The target was a MoaF-like domain-containing protein from Myroides. Its binding site lay mostly on beta strands and their adjoining loops, a surface that mixed aromatic and acidic side chains. The starting design was a minibinder of 63 residues. Every structure and outcome described here was computed, and none was measured in an experiment.

Target sequence: MPYNYRTMNNKIIIASLAIALSVGACQSKTEKESTSSEILESTSASHTSTLIGHKAEIQFPEMKATIEYTSTDTLHWSTVGENGAVNEGDEKMSYKALGEDLHFLNWIEQDGFTVSQIINTKTGEVTAFWSYNGADQKRESQFVTGTFRLID

Starting binder sequence: MKKKVPLSDLSASLIKLIRKIGLERAQEGEPSGTYDVEYDDKNYRITYLYENGNQFMDVEELN

In silico complex, binder last:
Amino acid sequence: MPYNYRTMNNKIIIASLAIALSVGACQSKTEKESTSSEILESTSASHTSTLIGHKAEIQFPEMKATIEYTSTDTLHWSTVGENGAVNEGDEKMSYKALGEDLHFLNWIEQDGFTVSQIINTKTGEVTAFWSYNGADQKRESQFVTGTFRLID
Amino acid sequence: MKKKVPLSDLSASLIKLIRKIGLERAQEGEPSGTYDVEYDDKNYRITYLYENGNQFMDVEELN
Repeated sequence: MPYNYRTMNNKIIIASLAIALSVGACQSKTEKESTSSEILESTSASHTSTLIGHKAEIQFPEMKATIEYTSTDTLHWSTVGENGAVNEGDEKMSYKALGEDLHFLNWIEQDGFTVSQIINTKTGEVTAFWSYNGADQKRESQFVTGTFRLID
Repeated sequence: MKKKVPLSDLSASLIKLIRKIGLERAQEGEPSGTYDVEYDDKNYRITYLYENGNQFMDVEELN
């Protein structure tokens, strides 16, 4: 795959990524009659539905991303650079609804960049904790705050 | 003449760019190396190492 490099401000690198395998989505729905389980399951589904299944825009100070929260353990993100180039990816995440409006998402990207993120779907506040490997094999980290807005 | 820069001092966009470049180079068979990039009218030298799903980056601002 050809690799091109340009000496322009805010350069975008065109990268070809061969995604080796799509895993088959297993959809199996079994309805069971259970009083306590259905109540808890319904409440949990209500809490997750304020985020899961939706498309949103997250804005950080120097970066904006469009996110599709496709399931409780997957998301698809995309970003557009200043020159119009699109970067995108899929992440397998660990997700927990912390309440009606609070969602805790965690994932590790292909190069070890790690994100822990809390989204408040009522206020639109996003807090993320990023960690990555810097110089001398030392882990670096930072909090980043941003905003969340549904766009579907 | 060169100044080491912590990644946390760089813009998020620059971090994302150099992460992408290093990953692409590693996928093309160059798991470590050094390259220069110009971003927001500043020149940087990136020394990277990709090992076991982790990229390590040393960033120097030139000039």

The binder met the target in three places. An early loop ran beside target Tyr132 and Glu140, the first helix crossed target Trp130 and Phe113, and the third strand made backbone hydrogen bonds to target Asp111 and Ala135. Each variant carried two edits to the template, meaning the best binder found up to that point.

## Variant 1: positions 7 and 23

The first variant had lysine in place of Leu7 and valine in place of Leu23. In the loop, Leu7 had rested against target Tyr132 and Gly134, with its backbone hydrogen-bonded to Glu140. In the helix, Leu23 had touched target Gln110.

The pair was predicted to be severely damaging, and no reliable binding pose emerged. A charge may have suited the nonpolar contact poorly, and valine is shorter than leucine and less favorable in helices.

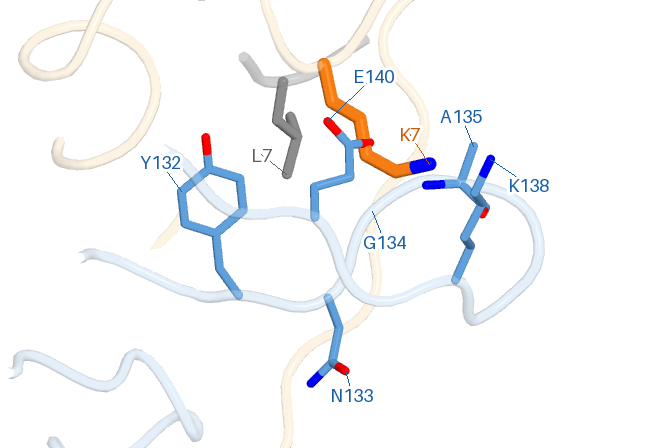
Lysine (new, orange) in place of Leu7 (old, gray), overlaid on the template's pose near target Tyr132, Gly134 and Glu140 (blue). Only one of the repeated predictions is pictured each time, with dashes for its possible hydrogen bonds; some don't hold up in repeat predictions, and the text doesn't count them.

## Variant 2: positions 12 and 16

The helix received glutamate in place of Ala12 and arginine in place of Lys16. The old residues had lain against target Trp130 and Trp77, respectively.

The edits were predicted to be tolerated, without gain, so the template stayed. In a shifted pose, Glu12 touched target Trp130 and hydrogen-bonded to the backbone of Glu62 and Met63. Arg16 met target Met63 and formed a salt bridge with Glu109. Repulsion between Glu12 and target Glu62 may have offset these additions.

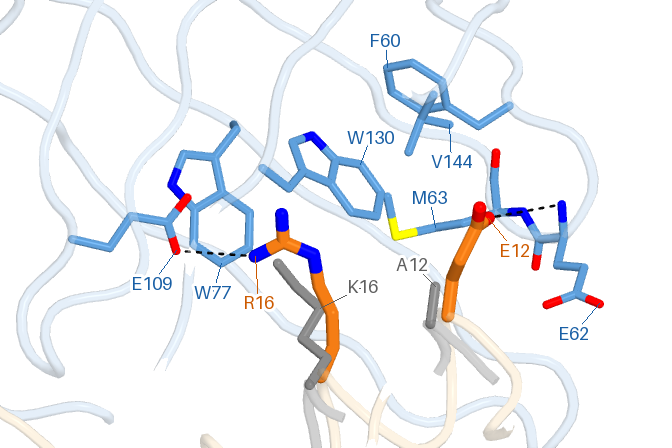
Glutamate in place of Ala12 and arginine in place of Lys16, with target Glu62, Met63, Trp77, Glu109 and Trp130.

## Variant 3: positions 19 and 20

This variant put histidine in place of Arg19 and leucine in place of Lys20. From the helix, Arg19 had formed salt bridges with target Glu109 and Asp111 while leaning on Phe113. Lys20 had hydrogen-bonded to target Asn87.

The modelled interface deteriorated sharply, leaving the binder's placement uncertain. Histidine, shorter and mostly neutral, probably could not bridge both acids, and leucine has no side-chain hydrogen bond to offer.

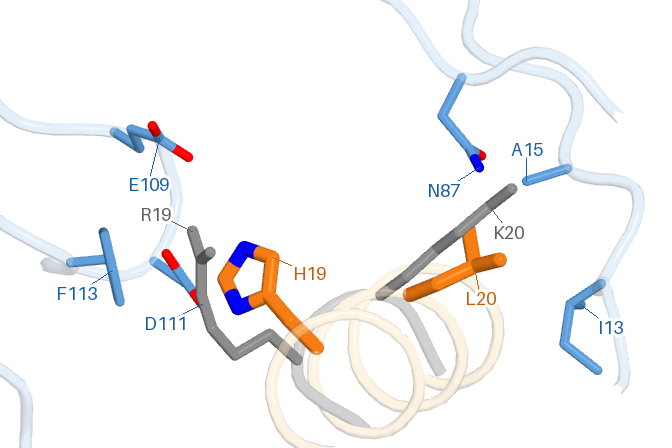
Histidine in place of Arg19 and leucine in place of Lys20, overlaid on the template's pose near target Asn87, Glu109, Asp111 and Phe113.

## Variant 4: positions 7 and 8

The loop took histidine in place of Leu7 and tyrosine in place of Ser8. Both old residues had hydrogen-bonded through their backbones to target Glu140, and Leu7 had also covered target Tyr132 and Gly134.

The variant came out far behind in the prediction, with no dependable pose. Two adjacent rings may have kept the loop from lying close enough for those backbone bonds.

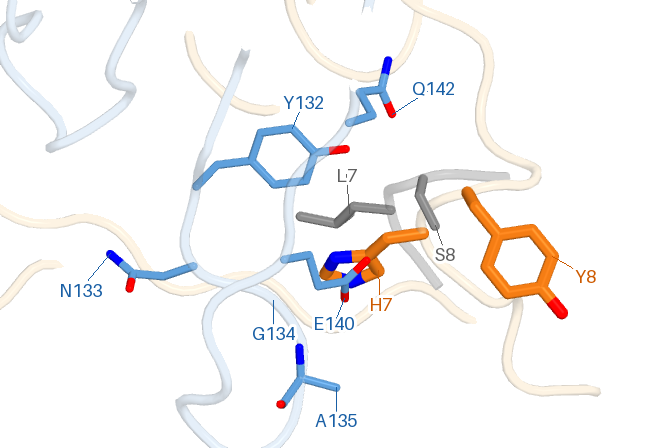
Histidine in place of Leu7 and tyrosine in place of Ser8, overlaid on the template's pose near target Tyr132, Gly134 and Glu140.

## Variant 5: positions 8 and 21

Next came glutamate in place of Ser8 and leucine in place of Ile21. The backbone of Ser8 had bonded to target Glu140, while Ile21, in the helix, had contacted target Tyr5.

These edits were predicted to weaken binding greatly, and the new contacts could not be established. Placing an acid beside target Glu140 was a plausible cause, although the altered branching at position 21 could also have mattered.

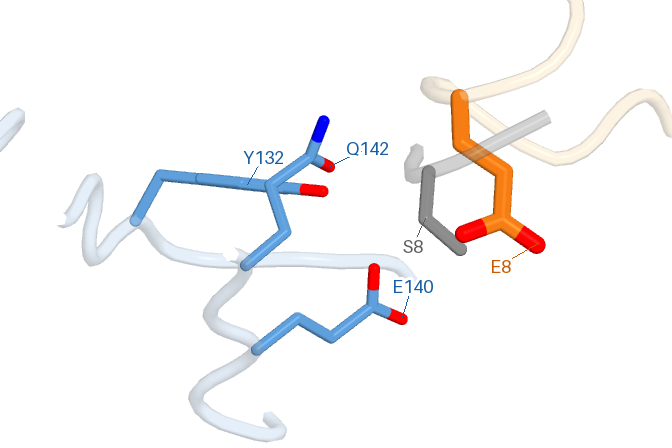
Glutamate in place of Ser8, with target Tyr132, Glu140 and Gln142.

## Variant 6: positions 23 and 53

The edits were histidine in place of Leu23 and tyrosine in place of Gly53. Leu23 had touched target Gln110. Gly53, in the loop before the third strand, had shared a backbone hydrogen bond with target Gly112.

This variant underperformed in silico and could not be placed reliably. Glycine permits backbone angles that other residues resist, so tyrosine may have strained the turn. Histidine also made position 23 more polar.

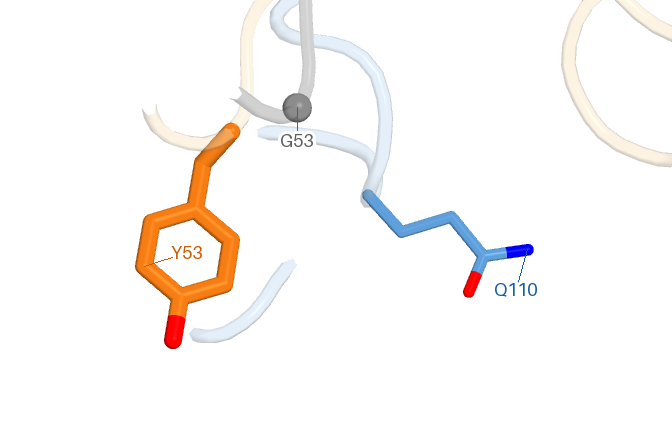
Tyrosine in place of Gly53, with target Gln110.

## Variant 7: positions 6 and 16

This variant carried lysine in place of Pro6 and phenylalanine in place of Lys16. Pro6, in the loop, had only grazed target Glu140, and Lys16 had lain against target Trp77.

The modelled interface improved, and the variant became the template. The binder shifted, with Phe16 settling among target Met63, Phe113 and Trp130, while Lys6 still made little contact. Binder Ser8 and Ser13 gained hydrogen bonds to target Glu140 and Glu62, respectively. An aromatic ring on a hydrophobic patch was the likeliest benefit, though removing proline may also have relaxed the loop.

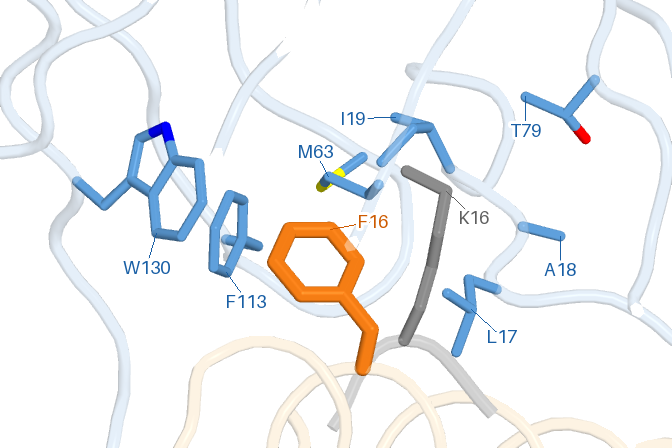
Phenylalanine in place of Lys16, with target Met63, Phe113 and Trp130.

## Variant 8: positions 7 and 39

The new template received tyrosine in place of Leu7 and asparagine in place of Tyr39. Leu7 had contacted target Tyr132 and Glu140, whereas Tyr39, in the first strand, had scarcely reached target Glu62.

The combination was predicted to be damaging. Tyr7 lay against target Tyr132, Gly134 and Glu140 and bonded to the backbone of Ala135. However, the pose moved, binder Ser8 lost both hydrogen bonds to target Glu140, and Ser13 lost its backbone bond to target Glu62. Binder Asp40 also approached that acid. The larger ring may have gained its contacts at its neighbors' expense.

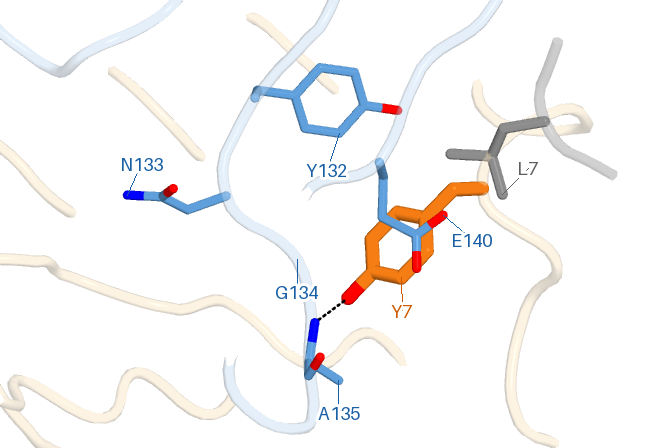
Tyrosine in place of Leu7, with target Tyr132, Gly134, Ala135 and Glu140.

## Variant 9: positions 19 and 53

Methionine in place of Arg19 was paired with leucine in place of Gly53. Arg19 had engaged target Glu109, Asp111 and Phe113, and Gly53 had bonded to the backbone of target Gly112.

In the prediction, the variant fell far behind and lacked a trustworthy pose. Methionine offered a long, flexible chain without a charge, suggesting that reach alone was insufficient, but a disturbed turn at position 53 was another possible explanation.

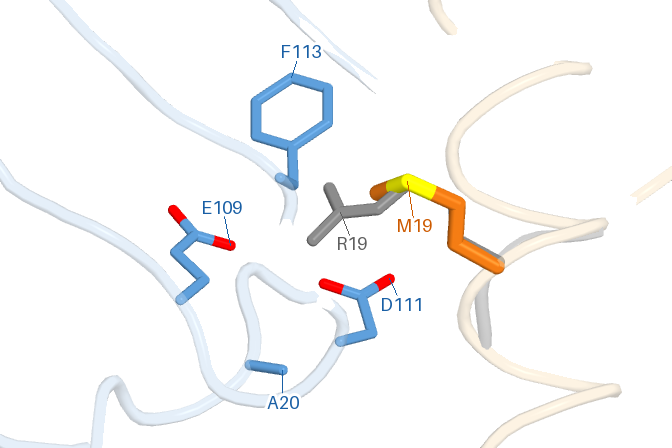
Methionine in place of Arg19, overlaid on the template's pose near target Glu109, Asp111 and Phe113.

## Variant 10: positions 6 and 26

Here the binder had isoleucine in place of Lys6 and methionine in place of Ala26. Lys6 had brushed target Glu140, and Ala26, in the helix, had lacked a consistent partner.

The edits were predicted to weaken binding. Neither new side chain added a contact, but the pose shifted and binder Tyr50 lost its hydrogen bond to the backbone of target Gln110. Contacts at the edited positions did not explain the result.

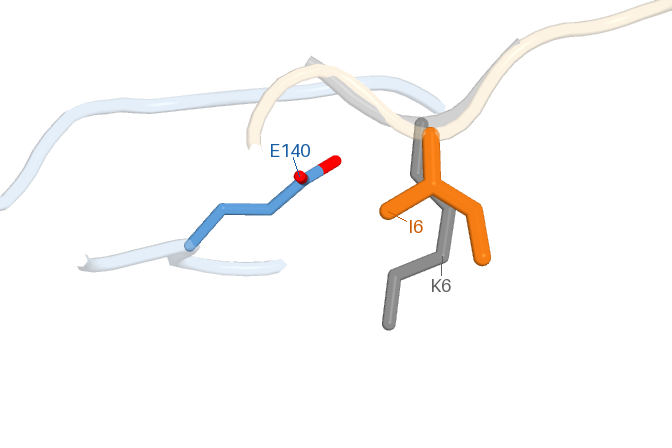
Isoleucine in place of Lys6 near target Glu140, with the template overlaid on the variant's pose.

## Variant 11: positions 19 and 50

This variant put proline in place of Arg19 and methionine in place of Tyr50. Arg19 had bridged target Glu109 and Asp111. Tyr50, in the second strand, had touched target Asp111 and bonded to the backbone of Gln110.

The modelled interface deteriorated severely, and no credible arrangement was found. Proline cannot form salt bridges and probably distorted the helix as well, while methionine lacks tyrosine's hydroxyl group.

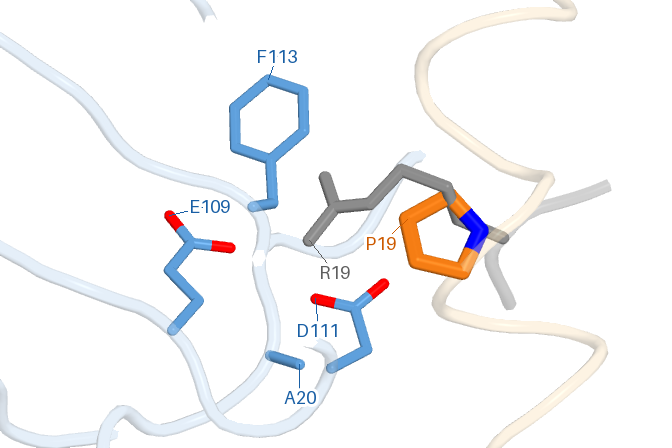
Proline in place of Arg19, overlaid on the template's pose near target Glu109, Asp111 and Phe113.

## Variant 12: positions 27 and 50

The edits were asparagine in place of Gln27 and arginine in place of Tyr50. Gln27, in the helix, had skimmed target Ile13 and Gln110, while Tyr50 had engaged target Gln110 and Asp111.

The variant came out about level in silico and was not adopted. Asn27 had no regular contact, and Arg50 only just reached target Gln110 and Asp111. The tyrosine's contacts therefore seemed dispensable, pointing to proline as the larger problem in the preceding variant.

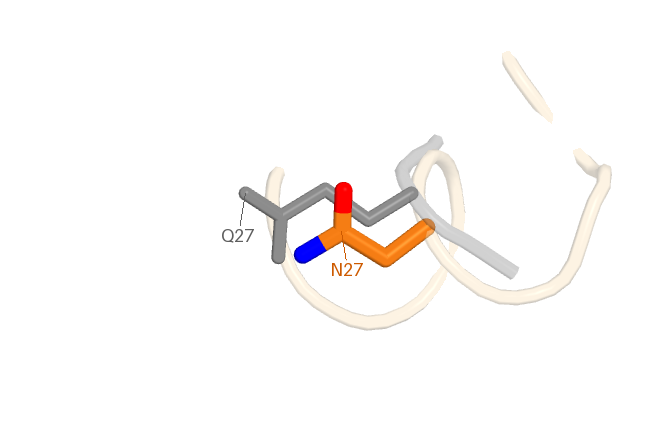
Asparagine in place of Gln27, with the template overlaid on the variant's pose and no target residue near enough to draw.

## Variant 13: positions 4 and 16

Leucine in place of Lys4 accompanied tyrosine in place of Phe16. Lys4, in the loop, had formed a salt bridge with target Asp136, and Phe16 had nestled against target Met63, Phe113 and Trp130.

The variant underperformed the template in silico. Leu4 hardly reached target Asp136. Tyr16 kept target Met63 but exchanged the aromatic partners for Ala15 and Ser16 of the target, and binder Ser13 lost its backbone bond to target Glu62. Both the missing salt bridge and a hydroxyl ill suited to the hydrophobic patch may have contributed.

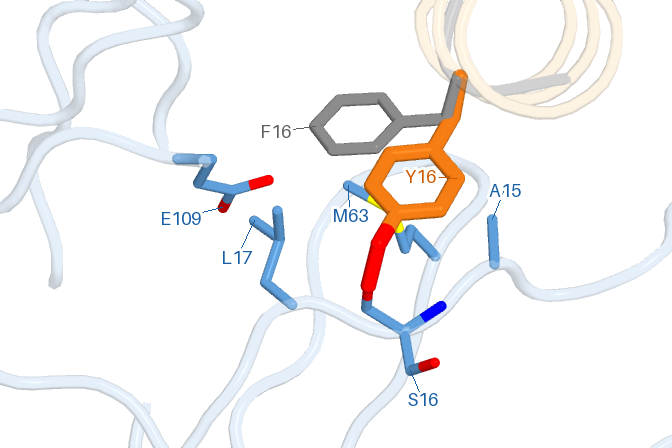
Tyrosine in place of Phe16 near target Ala15, Ser16 and Met63, with the template overlaid on the variant's pose.

## Variant 14: positions 19 and 53

This variant had glycine in place of Arg19 and arginine in place of Gly53. The old arginine had contacted target Glu109, Asp111 and Phe113, and the old glycine target Gly112.

The exchange was predicted to be highly damaging and yielded no reliable pose. Since the binder's composition was unchanged, location evidently mattered: arginine was probably useful beside the acids, and glycine in the turn.

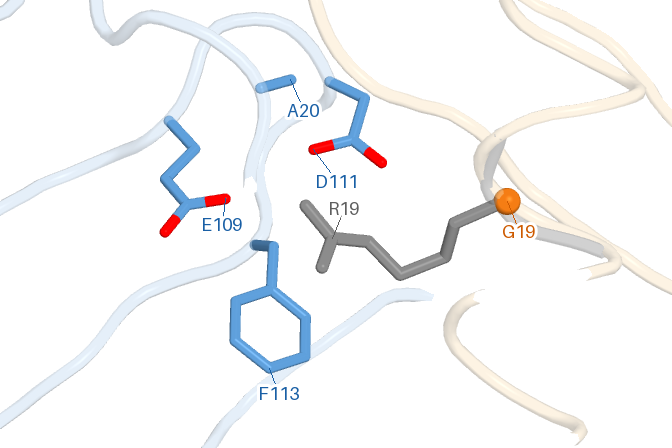
Glycine in place of Arg19, overlaid on the template's pose near target Glu109, Asp111 and Phe113.

## Variant 15: positions 16 and 57

Lysine returned in place of Phe16, along with phenylalanine in place of Met57. Phe16 had covered target Met63, Phe113 and Trp130. Met57, in the third strand, had shared a backbone hydrogen bond with target Ala135.

The pair came out behind in the prediction. In a shifted pose, Phe57 preserved that bond, but Lys16 touched only target Met63. Binder Gln55 gained a hydrogen bond to target Asp111, while Ser13 lost one to target Glu62. Lost aromatic packing seemed the likeliest cause.

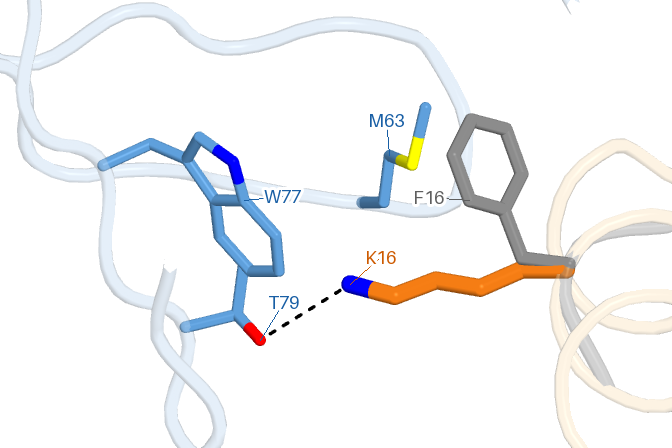
Lysine in place of Phe16 near target Met63, Trp77 and Thr79, with the template overlaid on the variant's pose.

## Variant 16: positions 15 and 55

The binder took methionine in place of Ile15 and leucine in place of Gln55. From the helix, Ile15 had made only glancing contact with target Tyr132 and Gln142. Gln55, in the third strand, had paired backbone to backbone with target Asp111.

These edits were predicted to be advantageous, and both entered the template. Met15 reached target Trp130 and Tyr132. Leu55 kept the backbone bond, rested against target Asp111 and added a backbone bond to Asn133. The extra packing apparently outweighed two contacts lost as the pose moved: binder Tyr50 with target Asp111, and binder Met57 with target Ala135.

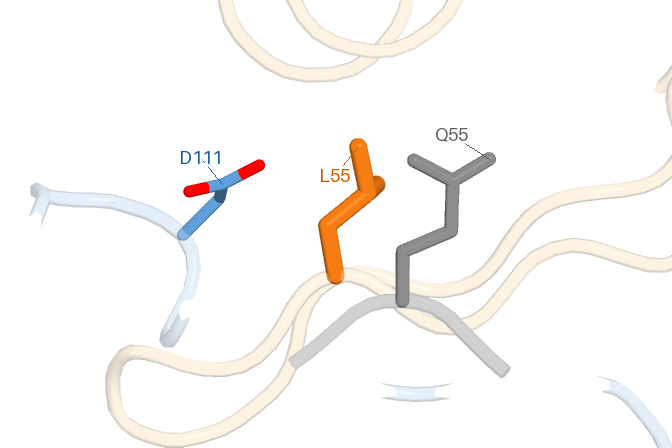
Leucine in place of Gln55, with target Asp111.

## Variant 17: positions 4 and 20

This variant carried histidine in place of Lys4 and threonine in place of Lys20. Lys4 had paired with target Asp136, while Lys20 by now had no persistent partner.

The modelled interface deteriorated. His4 merely brushed target Ala135, as Thr20 did target Ala15 and Ser16. Losing the salt bridge was again a plausible cost, although threonine's branched side chain may also have unsettled the helix.

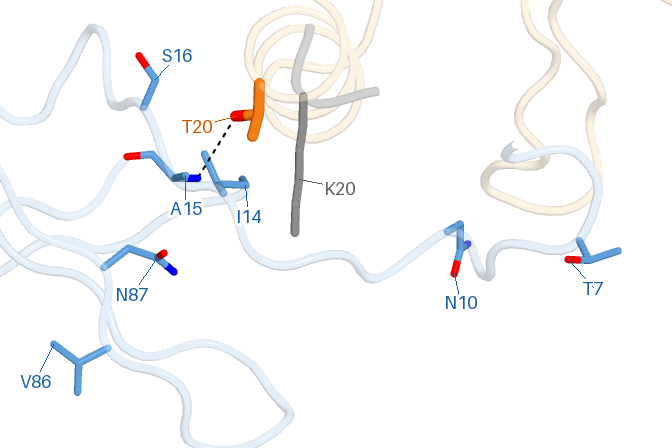
Threonine in place of Lys20, with target Ile14, Ala15, Ser16 and Asn87.

## Variant 18: positions 12 and 20

The helix received isoleucine in place of Ala12 and arginine in place of Lys20. Ala12 had bonded through its backbone to target Glu62, and Lys20 had made no lasting contact.

The pair was predicted to strengthen binding and was kept. Ile12 retained the backbone bond and fitted against target Pro61, Glu62 and Trp130. With the pose shifted, binder Ser13 gained a hydrogen bond to target Glu62. Arg20 only grazed target Tyr5, so the added nonpolar bulk at position 12 was the more visible explanation, though neither edit was tested alone.

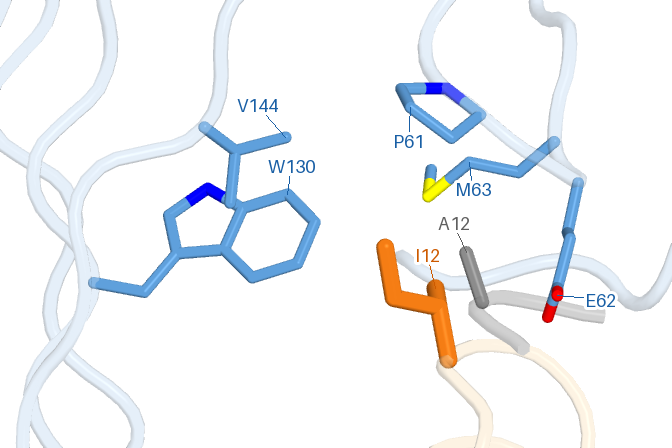
Isoleucine in place of Ala12, with target Pro61, Glu62, Met63 and Trp130.

## The resulting binder

Variant 18 was the best design overall and far outperformed the starting binder in silico. It had accumulated Lys6, Ile12, Met15, Phe16, Arg20 and Leu55, and its interface was predicted with confidence.

Final binder sequence: MKKKVKLSDLSISLMFLIRRIGLERAQEGEPSGTYDVEYDDKNYRITYLYENGNLFMDVEELN

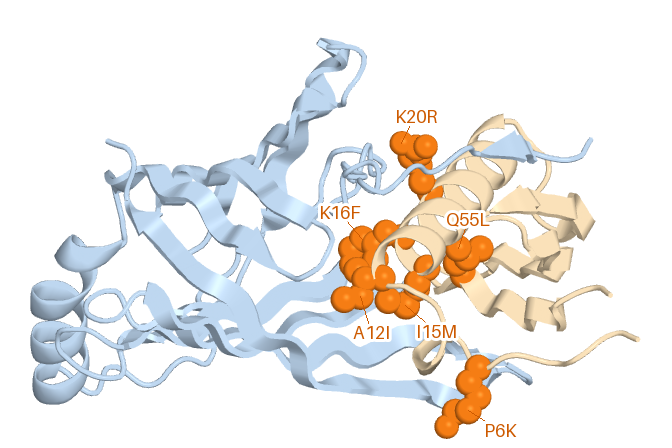
The final complex, with the target in pale blue, the binder in pale orange and side chains that differ from the start as orange spheres.

Because edits always came in pairs, the preferences at individual positions remained inferences. The predictions favored a helix with a nonpolar face directed at target Trp130 and its neighbors: isoleucine at binder position 12, methionine at 15 and phenylalanine at 16. Beside that face they favored Arg19, bridging target Glu109 and Asp111; every variant lacking it fell far behind.

In the binder's early loop, the predictions favored a positive Lys4 facing target Asp136, an aliphatic Leu7 against target Tyr132 and a small, polar Ser8 beside target Glu140. Around the third strand, they favored flexible Gly53 and nonpolar Leu55, whose backbones bonded to target Gly112 and Asp111. Binder positions 27 and 50 appeared to allow some change.

The changes to avoid, by these predictions, were removing the positive charge at binder position 4 or 19, putting charged or aromatic side chains at 7 or 8, enlarging Gly53, and using lysine or tyrosine in place of Phe16.